Designing a nanobody against a Providencia fimbrial protein

A proline stands in the middle of this site, offering a binder a nonpolar ring to rest against. It lies in a loop of the target, a fimbrial protein from Providencia, and the binder is a nanobody (VHH). Nothing here comes from experiment: the structures and the effects on binding are all computed.

Target sequence: MAIYVKNSKLRHSILLVAAFFSTVSVIHADTQFEVKGNIIKGSCAVSASSMTVEFPMAIQTNSVKSELDDKTHVQPFELKYTCDSFDLSGNAGAPYNMVISLGTGTSVTQNNKIYPTNNVTNGAFVLYHCDESKQNCQIVDINSGGLVPFTVKTNGESLRNFEVAVVKLDAANSLVPGPLLSAVDIVLEQP

Starting nanobody: QVQLQESGGGLVQAGGSLRLSCAASGNINSDYWVGWYRQAPGKEREFVAGILGEKTYYADSVKGRFTISRDNAKNTVYLQMNSLKPEDTAVYYCAAVDLDSISGYWGQGTQVTVSS

Co-folded model of the target and the binder:
């Protein structure tokens, strides 16, 4: 059995343009500021428009567990992003958000298992965000908006650590050989 | 959008042969995974055979007896089933997955009954 994870980008947040991508009017910062007040400084953007995370070895159907926190089949990956123009003279850093949502052809269970909408394998993915030391990984809560807060500590290029695991979608059924693919979209935005 | 239609099922005596067809309404090119799956009464759906590009995959229980093939001009995938046994009796389903768009499709199934 071969299982592939594909992570693709859909970064259009523009409301009028939700159905298109071409000249998308796109100023690379589509955030709207609705209240006057302090001028917002600093922004972050993901470095790549898309990336693919693959499980390089075939996964045996009988080795996949249904437990949400099972990491028998896990692949780490890094999201590269760039921040600039932040005022970081204090010790605390600046708050920022990562928002993770479902990509094309992808569905999610109530307990945040991510799977292809017309699934052929009964497999699923669980996505984790991790700290800088690649420890303390937590499941991304897609159902609650996929919000992953973080602190900007430097201007320039930075990394966010992730893991993706393969689990059973429905514990009552066996896995069946076939491809397993899903997608998520990742956007960085101000609080 | 792809719709799949299975055909070629029926009643056959043990030792006989059948050829199943999975015809697609949209273009299914070499970048699609296409698989045959089967479900017998009271049992879970199981994998039978699959094809991706030129590579073919078979369950151990059918290897050497079944052959999967693709005709891109007809937009159709076939399952040639030889030396059929009563335990091959099941509803056979075709499934296709577009590896580029992450879209998957199932057919409605076709009954195969092998009498002893």
């Amino acid at each position: 059995m071969a299982i592939y994870v594909k992570n693709s980008k859909l970064r259009h947040s523009i409301l009028l343009v939700a159905a298109f991508f071409s000249t998308v009017s796109v100023i690379h910062a589509d955030t709207q500021f609705e209240v006057k007040g302090n001028i917002i400084k600093g922004s972050c953007a993901v470095s790549a428009s898309s990336m693919t995370v693959e499980f390089p070895m075939a996964i045996q159907t009988n080795s996949v567990k249904s437990e949400l926190d099972d990491k028998t089949h896990v692949q780490p990956f890094e999201l590269k992003y760039t921040c600039d123009s932040f005022d970081l003279s204090g010790n605390a850093g600046a708050p920022y958000n990562m928002v993770i949502s479902l990509g094309t052809g992808t569905s999610v269970t109530q307990n945040n298992k991510i799977y292809p909408t017309n699934n052929v394998t009964n497999g699923a993915f669980v996505l984790y965000h991790c700290d800088e030391s690649k420890q303390n990984c937590q499941i991304v809560d897609i159902n609650s908006g996929g919000l992953v807060p973080f602190t900007v500590k430097t201007n320039g290029e930075s990394l966010r650590n992730f893991e993706v695991a393969v689990v059973k979608l429905d514990a009552a059924n066996s896995l069946v050989p076939g491809p397993l693919l899903s997608a998520v979209d990742i956007v960085l935005e101000q609080p | 959008q792809v719709q799949l239609q299975e055909s070629g099922g029926g009643l056959v005596q043990a030792g006989g042969s059948l050829r199943l067809s999975c015809a697609a309404s949209g273009n299914i090119n070499s970048d699609y995974w296409v698989g045959w799956y089967r479900q017998a009464p009271g049992k879970e759906r199981e994998f039978v055979a699959g094809i991706l590009g030129e590579k073919t995959y078979y369950a151990d229980s059918v290897k050497g007896r079944f052959t999967i093939s693709r005709d891109n001009a007809k937009n159709t995938v076939y399952l040639q089933m030889n030396s059929l046994k009563p335990e091959d009796t099941a509803v056979y389903y075709c499934a296709a997955v577009d590896l580029d768009s992450i879209s998957g499709y199932w057919g409605q199934g076709t009954q195969v009954t092998v009498s002893s």

Numbering runs sequentially along each chain, without an antibody scheme. The central proline is target P179, met by the binder's W33 in CDR1 and V97 and L99 in CDR3. From the binder's framework, Y37, E44 and F47 engage target S174, V176 and P177, while W106 lies against target V120. Each variant is compared with the baseline, the best design so far, which at first is the starting nanobody. All replacements are in the binder.

1. Q: In CDR3, I102 lies against target L181, S182 and A183, and the backbone of G104 hydrogen-bonds to target N118. What does I102V+G104E do? A: Computed binding goes down, and no reliable pose emerges. Valine shortens a nonpolar contact, while glutamate adds bulk and charge where there was no side chain. Either could be responsible.

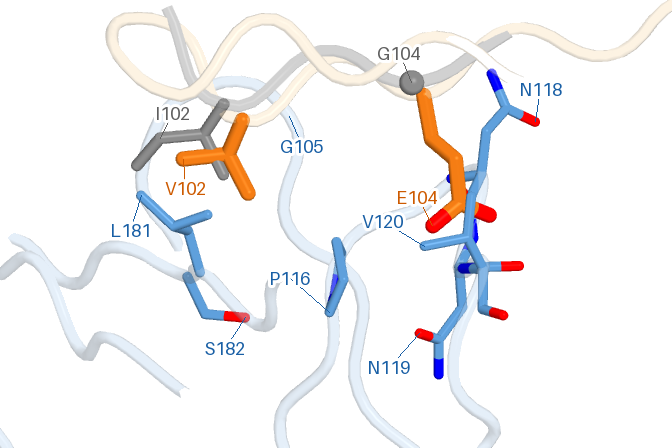
I102V+G104E on the earlier pose, near target N118, L181 and S182, with old side chains gray, new ones orange and target residues blue. Throughout, dashed lines are the polar contacts of just the one model drawn; the description keeps to bonds found in a majority of the models.

2. Q: A95 only grazes target V120, whereas L99 rests on target P179 and L181. How does A95D+L99D fare? A: The predicted effect is strongly negative, and the model cannot place the binder with confidence. Both aspartates would face nonpolar side chains, which probably offer nothing to repay the cost of stripping water from a charge.

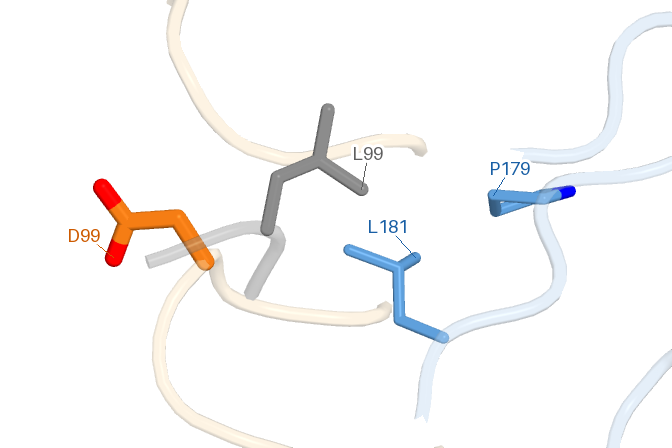
L99D on the earlier pose, beside target P179 and L181.

3. Q: W33 covers target G178 and P179, V97 touches target V120 and P179, and D100 has no lasting contact. What follows from W33N+V97Y+D100N? A: Computed binding goes down sharply, leaving no dependable pose. Asparagine gives up a broad ring, and tyrosine may be too large for the valine's space. The proline's surroundings thus change in two ways at once.

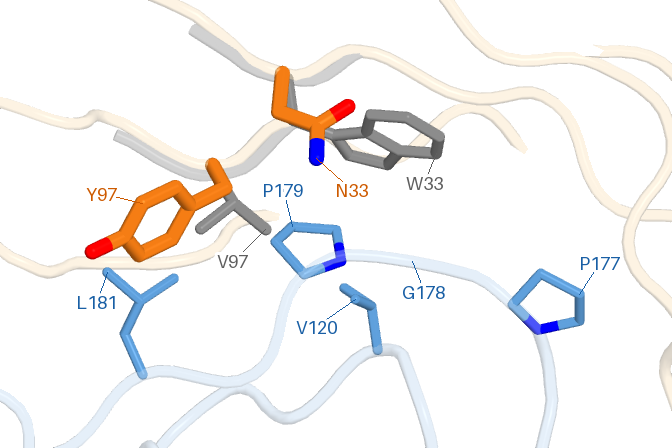
V97Y and W33N on the earlier pose, around target V120, G178 and P179.

4. Q: L99 sits on target P179 and L181, S101 brushes target T104, and G104 bonds to target N118. What about L99G+S101I+G104A? A: A large negative effect is predicted, and the pose is uncertain. Glycine strips away the leucine's nonpolar contact, a plausible cause, though even a methyl group at 104 may be unwelcome.

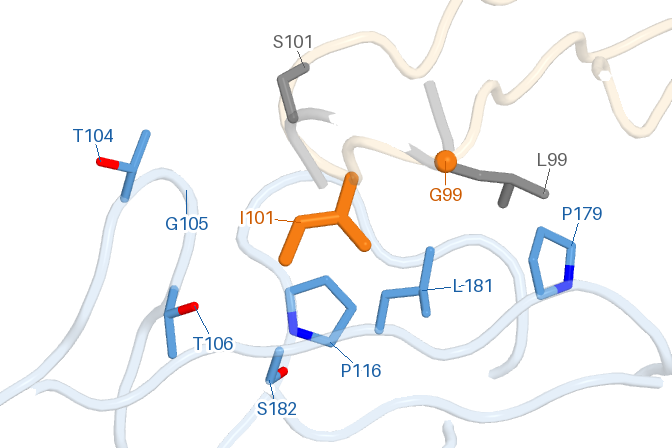
L99G and S101I near target T104, P179 and L181.

5. Q: Take W33, over target G178 and P179, and S101, at the edge of target T104. Where does W33E+S101T lead? A: Computed binding goes far down, with no trustworthy placement. Serine to threonine is a modest step at a marginal contact, so suspicion falls on the glutamate, which cannot cover a proline as an aromatic ring does.

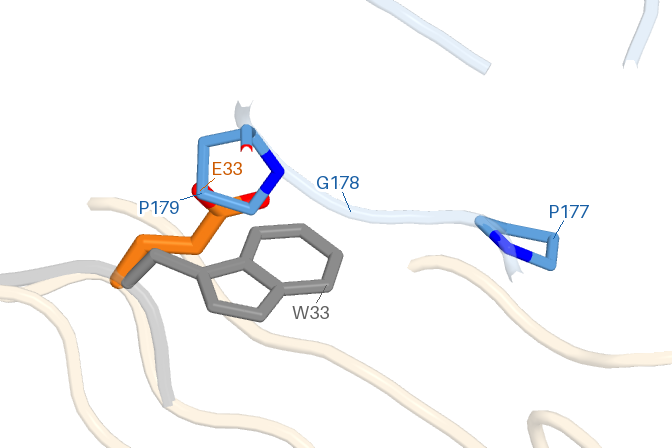
W33E on the earlier pose, beside target P177, G178 and P179.

6. Q: Y57 in CDR2 has no consistent partner, and L99 lies on target P179 and L181. What comes of Y57F+L99M? A: Computed binding goes up, and this variant becomes the baseline. M99 keeps both nonpolar contacts and adds a hydrogen bond from its backbone to target Y4, while F57 still has no regular partner. Flexible methionine may settle more comfortably on this patch, but the two replacements are not tested apart.

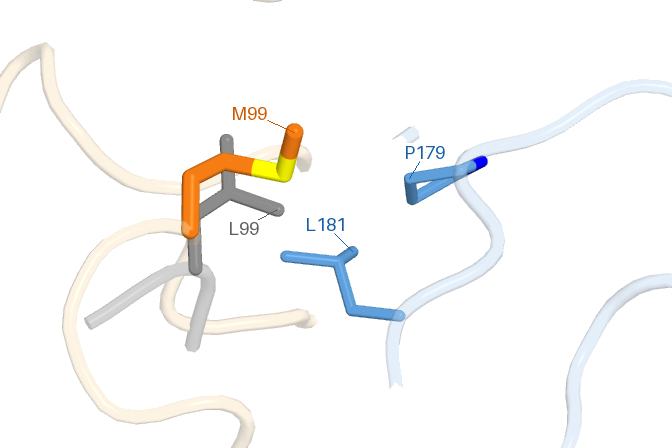
L99M beside target P179 and L181.

7. Q: S101 now has no stable contact, G104 bonds to target N118, and Y105 skims the same asparagine. How does S101N+G104K+Y105R compare? A: The predicted effect is heavily negative, and the binder finds no clear position. Two long, positive side chains arrive beside an uncharged stretch of target loop, and the lysine may crowd the backbone's approach to N118.

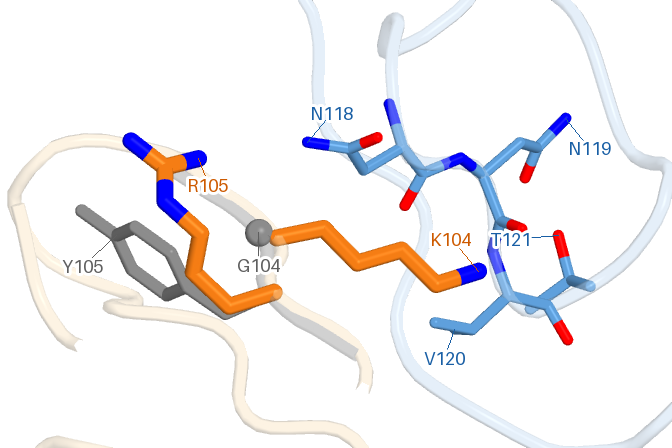
G104K and Y105R on the earlier pose, near target N118, N119 and V120.

8. Q: A95 lightly touches target V120, V97 meets target V120 and P179, and G104 bonds to target N118. What happens with A95S+V97Q+G104V? A: Computed binding goes down steeply, and no pose is convincing. Glutamine puts a polar group between nonpolar partners, and branched valine restricts the backbone at 104. Both are reasonable suspects.

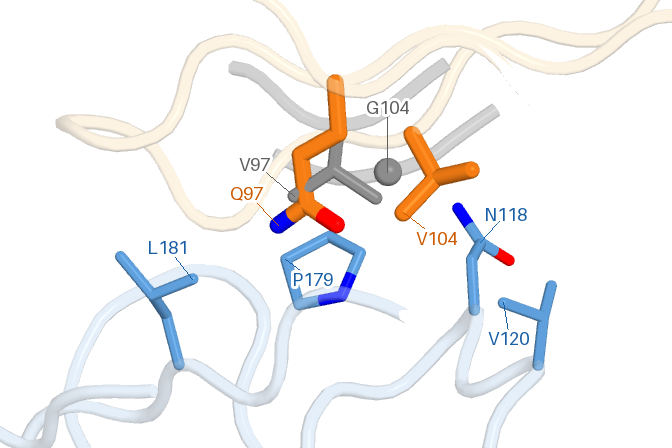
V97Q and G104V near target N118, V120 and P179.

9. Q: L52 in CDR2 and S103 in CDR3 lack steady contacts, while I102 lies against target Y4, L181, S182 and A183. What is the result of L52R+I102G+S103I? A: The predicted effect is strongly positive, and all three replacements enter the baseline. The pose shifts. R52 forms a salt bridge with target D30, I103 settles on target G105 and T117, and G102 only skims target P116, T117 and L181. Binder G104 gains a backbone-to-backbone hydrogen bond with target T117, and binder W106 bonds to the backbone of target N118. Glycine at 102 may let CDR3 lie closer to that loop, although the credit belongs to the set.

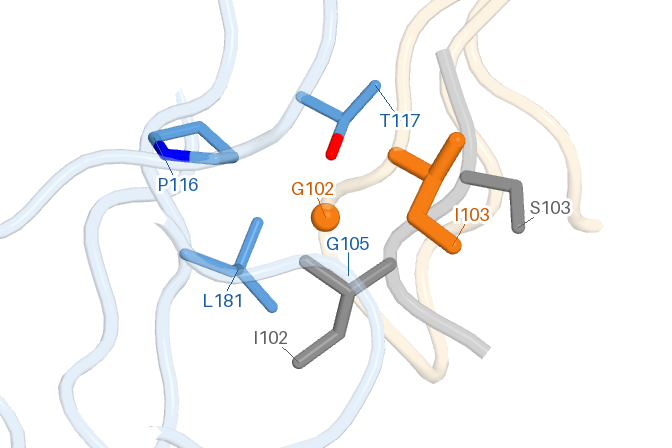
I102G and S103I near target G105, P116, T117 and L181, with the old binder laid onto the variant's pose.

10. Q: In this pose W33 covers target G178 and P179, F57 rests on target H28, and Y105 grazes target N118. What does W33F+F57S+Y105L bring? A: Computed binding goes down. F33 keeps P179 but loses G178, S57 lets go of H28, and L105 still just reaches N118. Binder W106 also loses its hydrogen bond. Smaller side chains at 33 and 57 seem to cover less of the target.

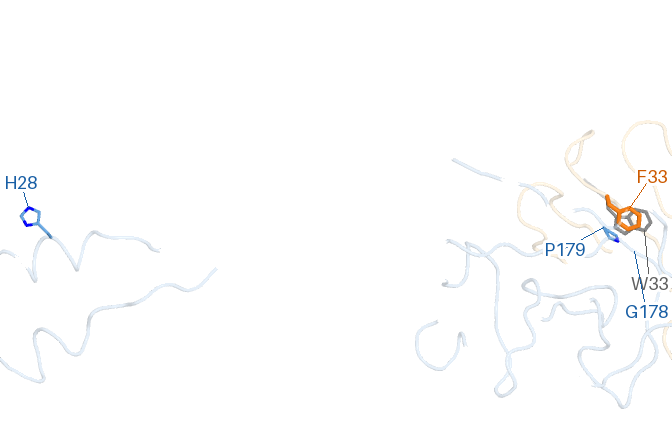
W33F near target H28, G178 and P179.

11. Q: F57 touches target H28, V97 meets target V120 and P179, and I103 lies on target G105 and T117. How does F57M+V97F+I103M do? A: A large negative effect is predicted, with no secure pose. All three positions stay nonpolar, so shape is the likelier problem. Phenylalanine at 97, like tyrosine earlier, may not fit.

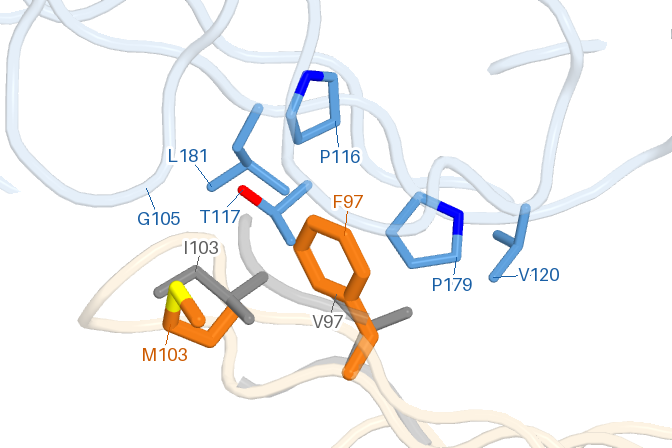
V97F and I103M on the earlier pose, near target G105, T117, V120 and P179.

12. Q: F57 rests on target H28, G102 skims target P116, T117 and L181, and I103 contacts target G105 and T117. What about F57L+G102L+I103L? A: Computed binding goes down by a wide margin, and the pose moves. L102 lies against target L181, S182 and A183, much as I102 did. L103 merely brushes target T104 and G105, and L57 leaves H28 to graze target P177. The hydrogen bonds from binder G104 to target T117 and from binder W106 to target N118 disappear. Filling position 102 may draw CDR3 away from that loop.

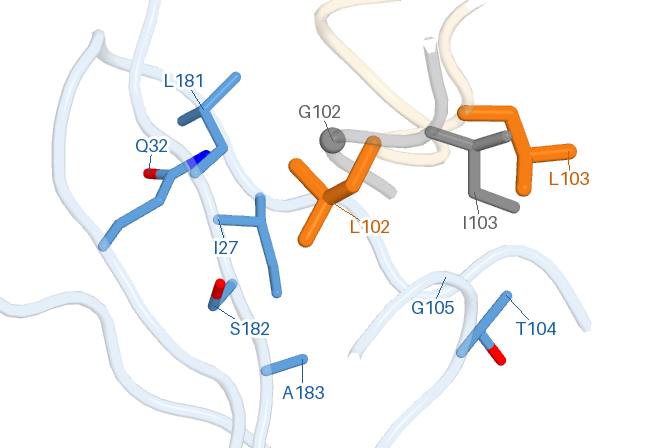
G102L and I103L near target T104, G105, L181, S182 and A183.

13. Q: Y58 has no regular contact, G102 lightly touches target P116, T117 and L181, and the backbone of G104 bonds to target T117 and N118. What follows from Y58F+G102T+G104L? A: The predicted effect is very negative, and the placement is unreliable. Both glycines gain side chains, which probably obstruct the close approach that backbone hydrogen bonds require.

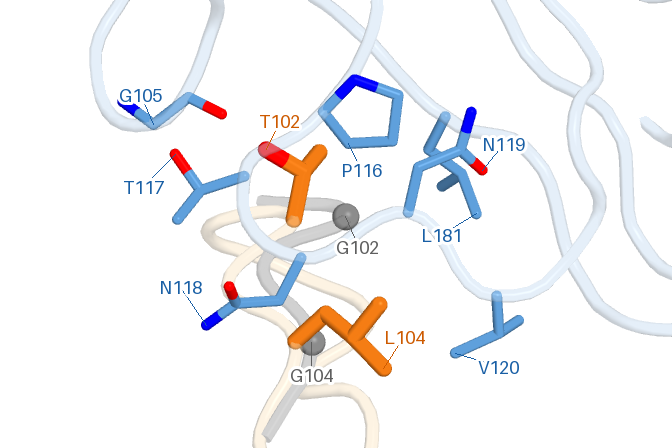
G104L and G102T on the earlier pose, near target P116, T117, N118 and L181.

14. Q: With F57 on target H28 and V97 against target V120 and P179, what does F57T+V97W do? A: Computed binding goes down greatly, without a credible pose. Other variants that replace F57 keep a pose, whereas none that enlarges V97 does. That points toward tryptophan overfilling the space, though it does not isolate the cause.

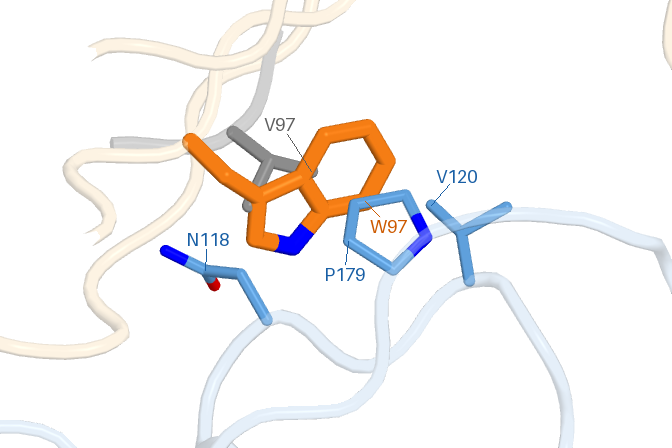
V97W near target N118, V120 and P179.

15. Q: M99 lies on target P179 and L181, and Y105 just reaches target N118. How does M99N+Y105S fare? A: The effect is predicted to be negative. N99 loses P179 and only brushes L181, so a short polar side chain appears to be a poor cover for this patch. S105 still grazes N118, but binder W106 loses its hydrogen bond there, for reasons the contacts do not reveal.

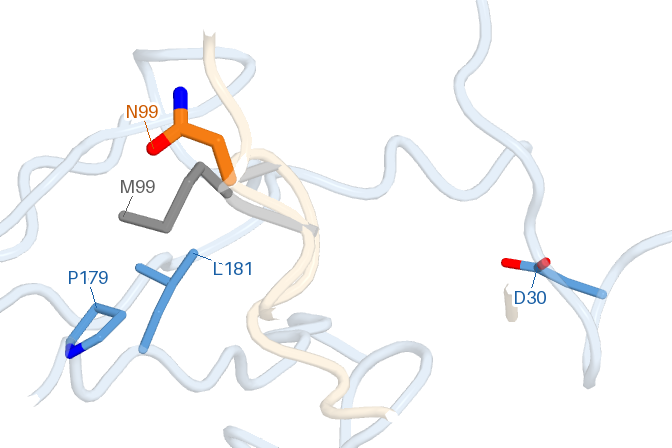
M99N near target D30, P179 and L181.

16. Q: F57 sits on target H28, and G102 skims target P116, T117 and L181. What comes of F57L+G102K? A: Computed binding goes down. K102 forms a salt bridge with target E34 and lies against target L181, S182 and A183, while L57 only grazes target P177. However, binder I103 loses target T117, and binder W106 loses its bond to target N118. The new charge pair apparently cannot repay these losses and the missing H28 contact.

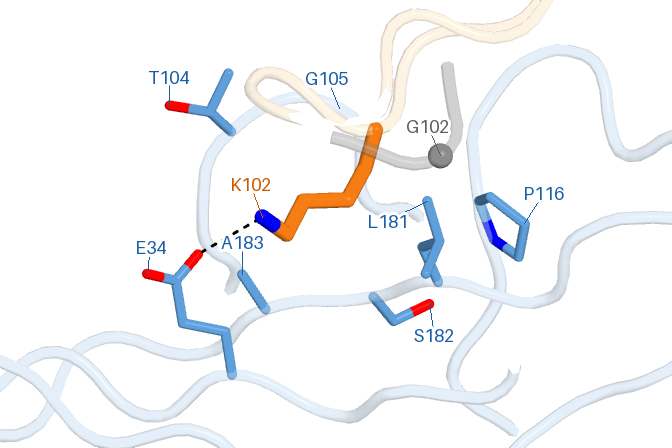
G102K near target E34, L181, S182 and A183.

17. Q: R52 pairs with target D30, A95 grazes target V120, and G104 bonds to target T117 and N118. Where does R52S+A95R+G104L lead? A: The predicted effect is severely negative, and no firm pose remains. Serine cannot make the salt bridge, arginine brings bulk and charge toward a valine, and leucine may block the backbone bonds. Any of these could contribute.

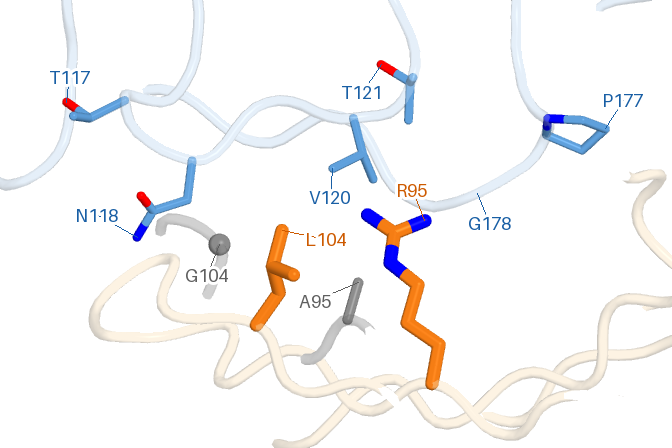
G104L and A95R on the earlier pose, near target T117, N118 and V120.

The best design is variant 9, which carries L52R+Y57F+L99M+I102G+S103I relative to the start. Its predicted binding is far better than the starting nanobody's, and its interface is modelled with confidence.

Final nanobody: QVQLQESGGGLVQAGGSLRLSCAASGNINSDYWVGWYRQAPGKEREFVAGIRGEKTFYADSVKGRFTISRDNAKNTVYLQMNSLKPEDTAVYYCAAVDMDSGIGYWGQGTQVTVSS

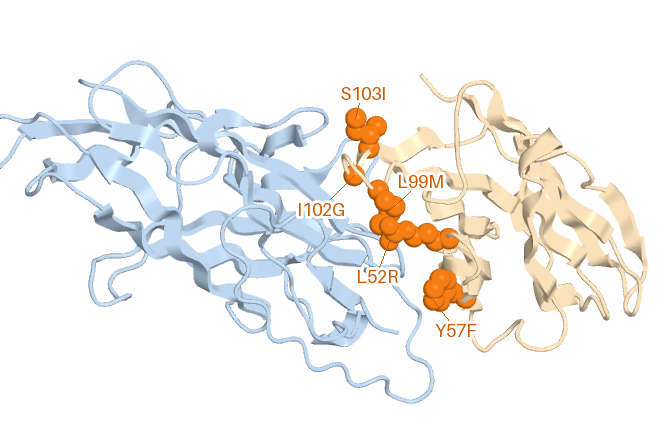
The final complex, with the target pale blue, the binder pale orange and side chains that differ from the start as orange spheres.

What does this target want from a binder? Every variant combines replacements, so preferences at single positions are inferences. Around target P179, the predictions favor a fitted nonpolar cover: a broad tryptophan at binder position 33, a compact valine at 97, and a methionine at 99 that also reaches target L181. Along target T117 and N118, they favor a close approach by CDR3, with glycines at 102 and 104, isoleucine at 103 and a hydrogen bond from W106.

In CDR2, the favored design pairs R52 with target D30 and rests F57 on target H28. Its framework residues Y37, E44 and F47 hold target S174 through P177, though they are never varied.

The predictions disfavor polar or charged replacements facing P179 and V120, larger residues at 97, and every side chain tried at 104. They also disfavor refilling position 102, where added contacts, even a salt bridge, come with a looser hold on the target's T117 and N118.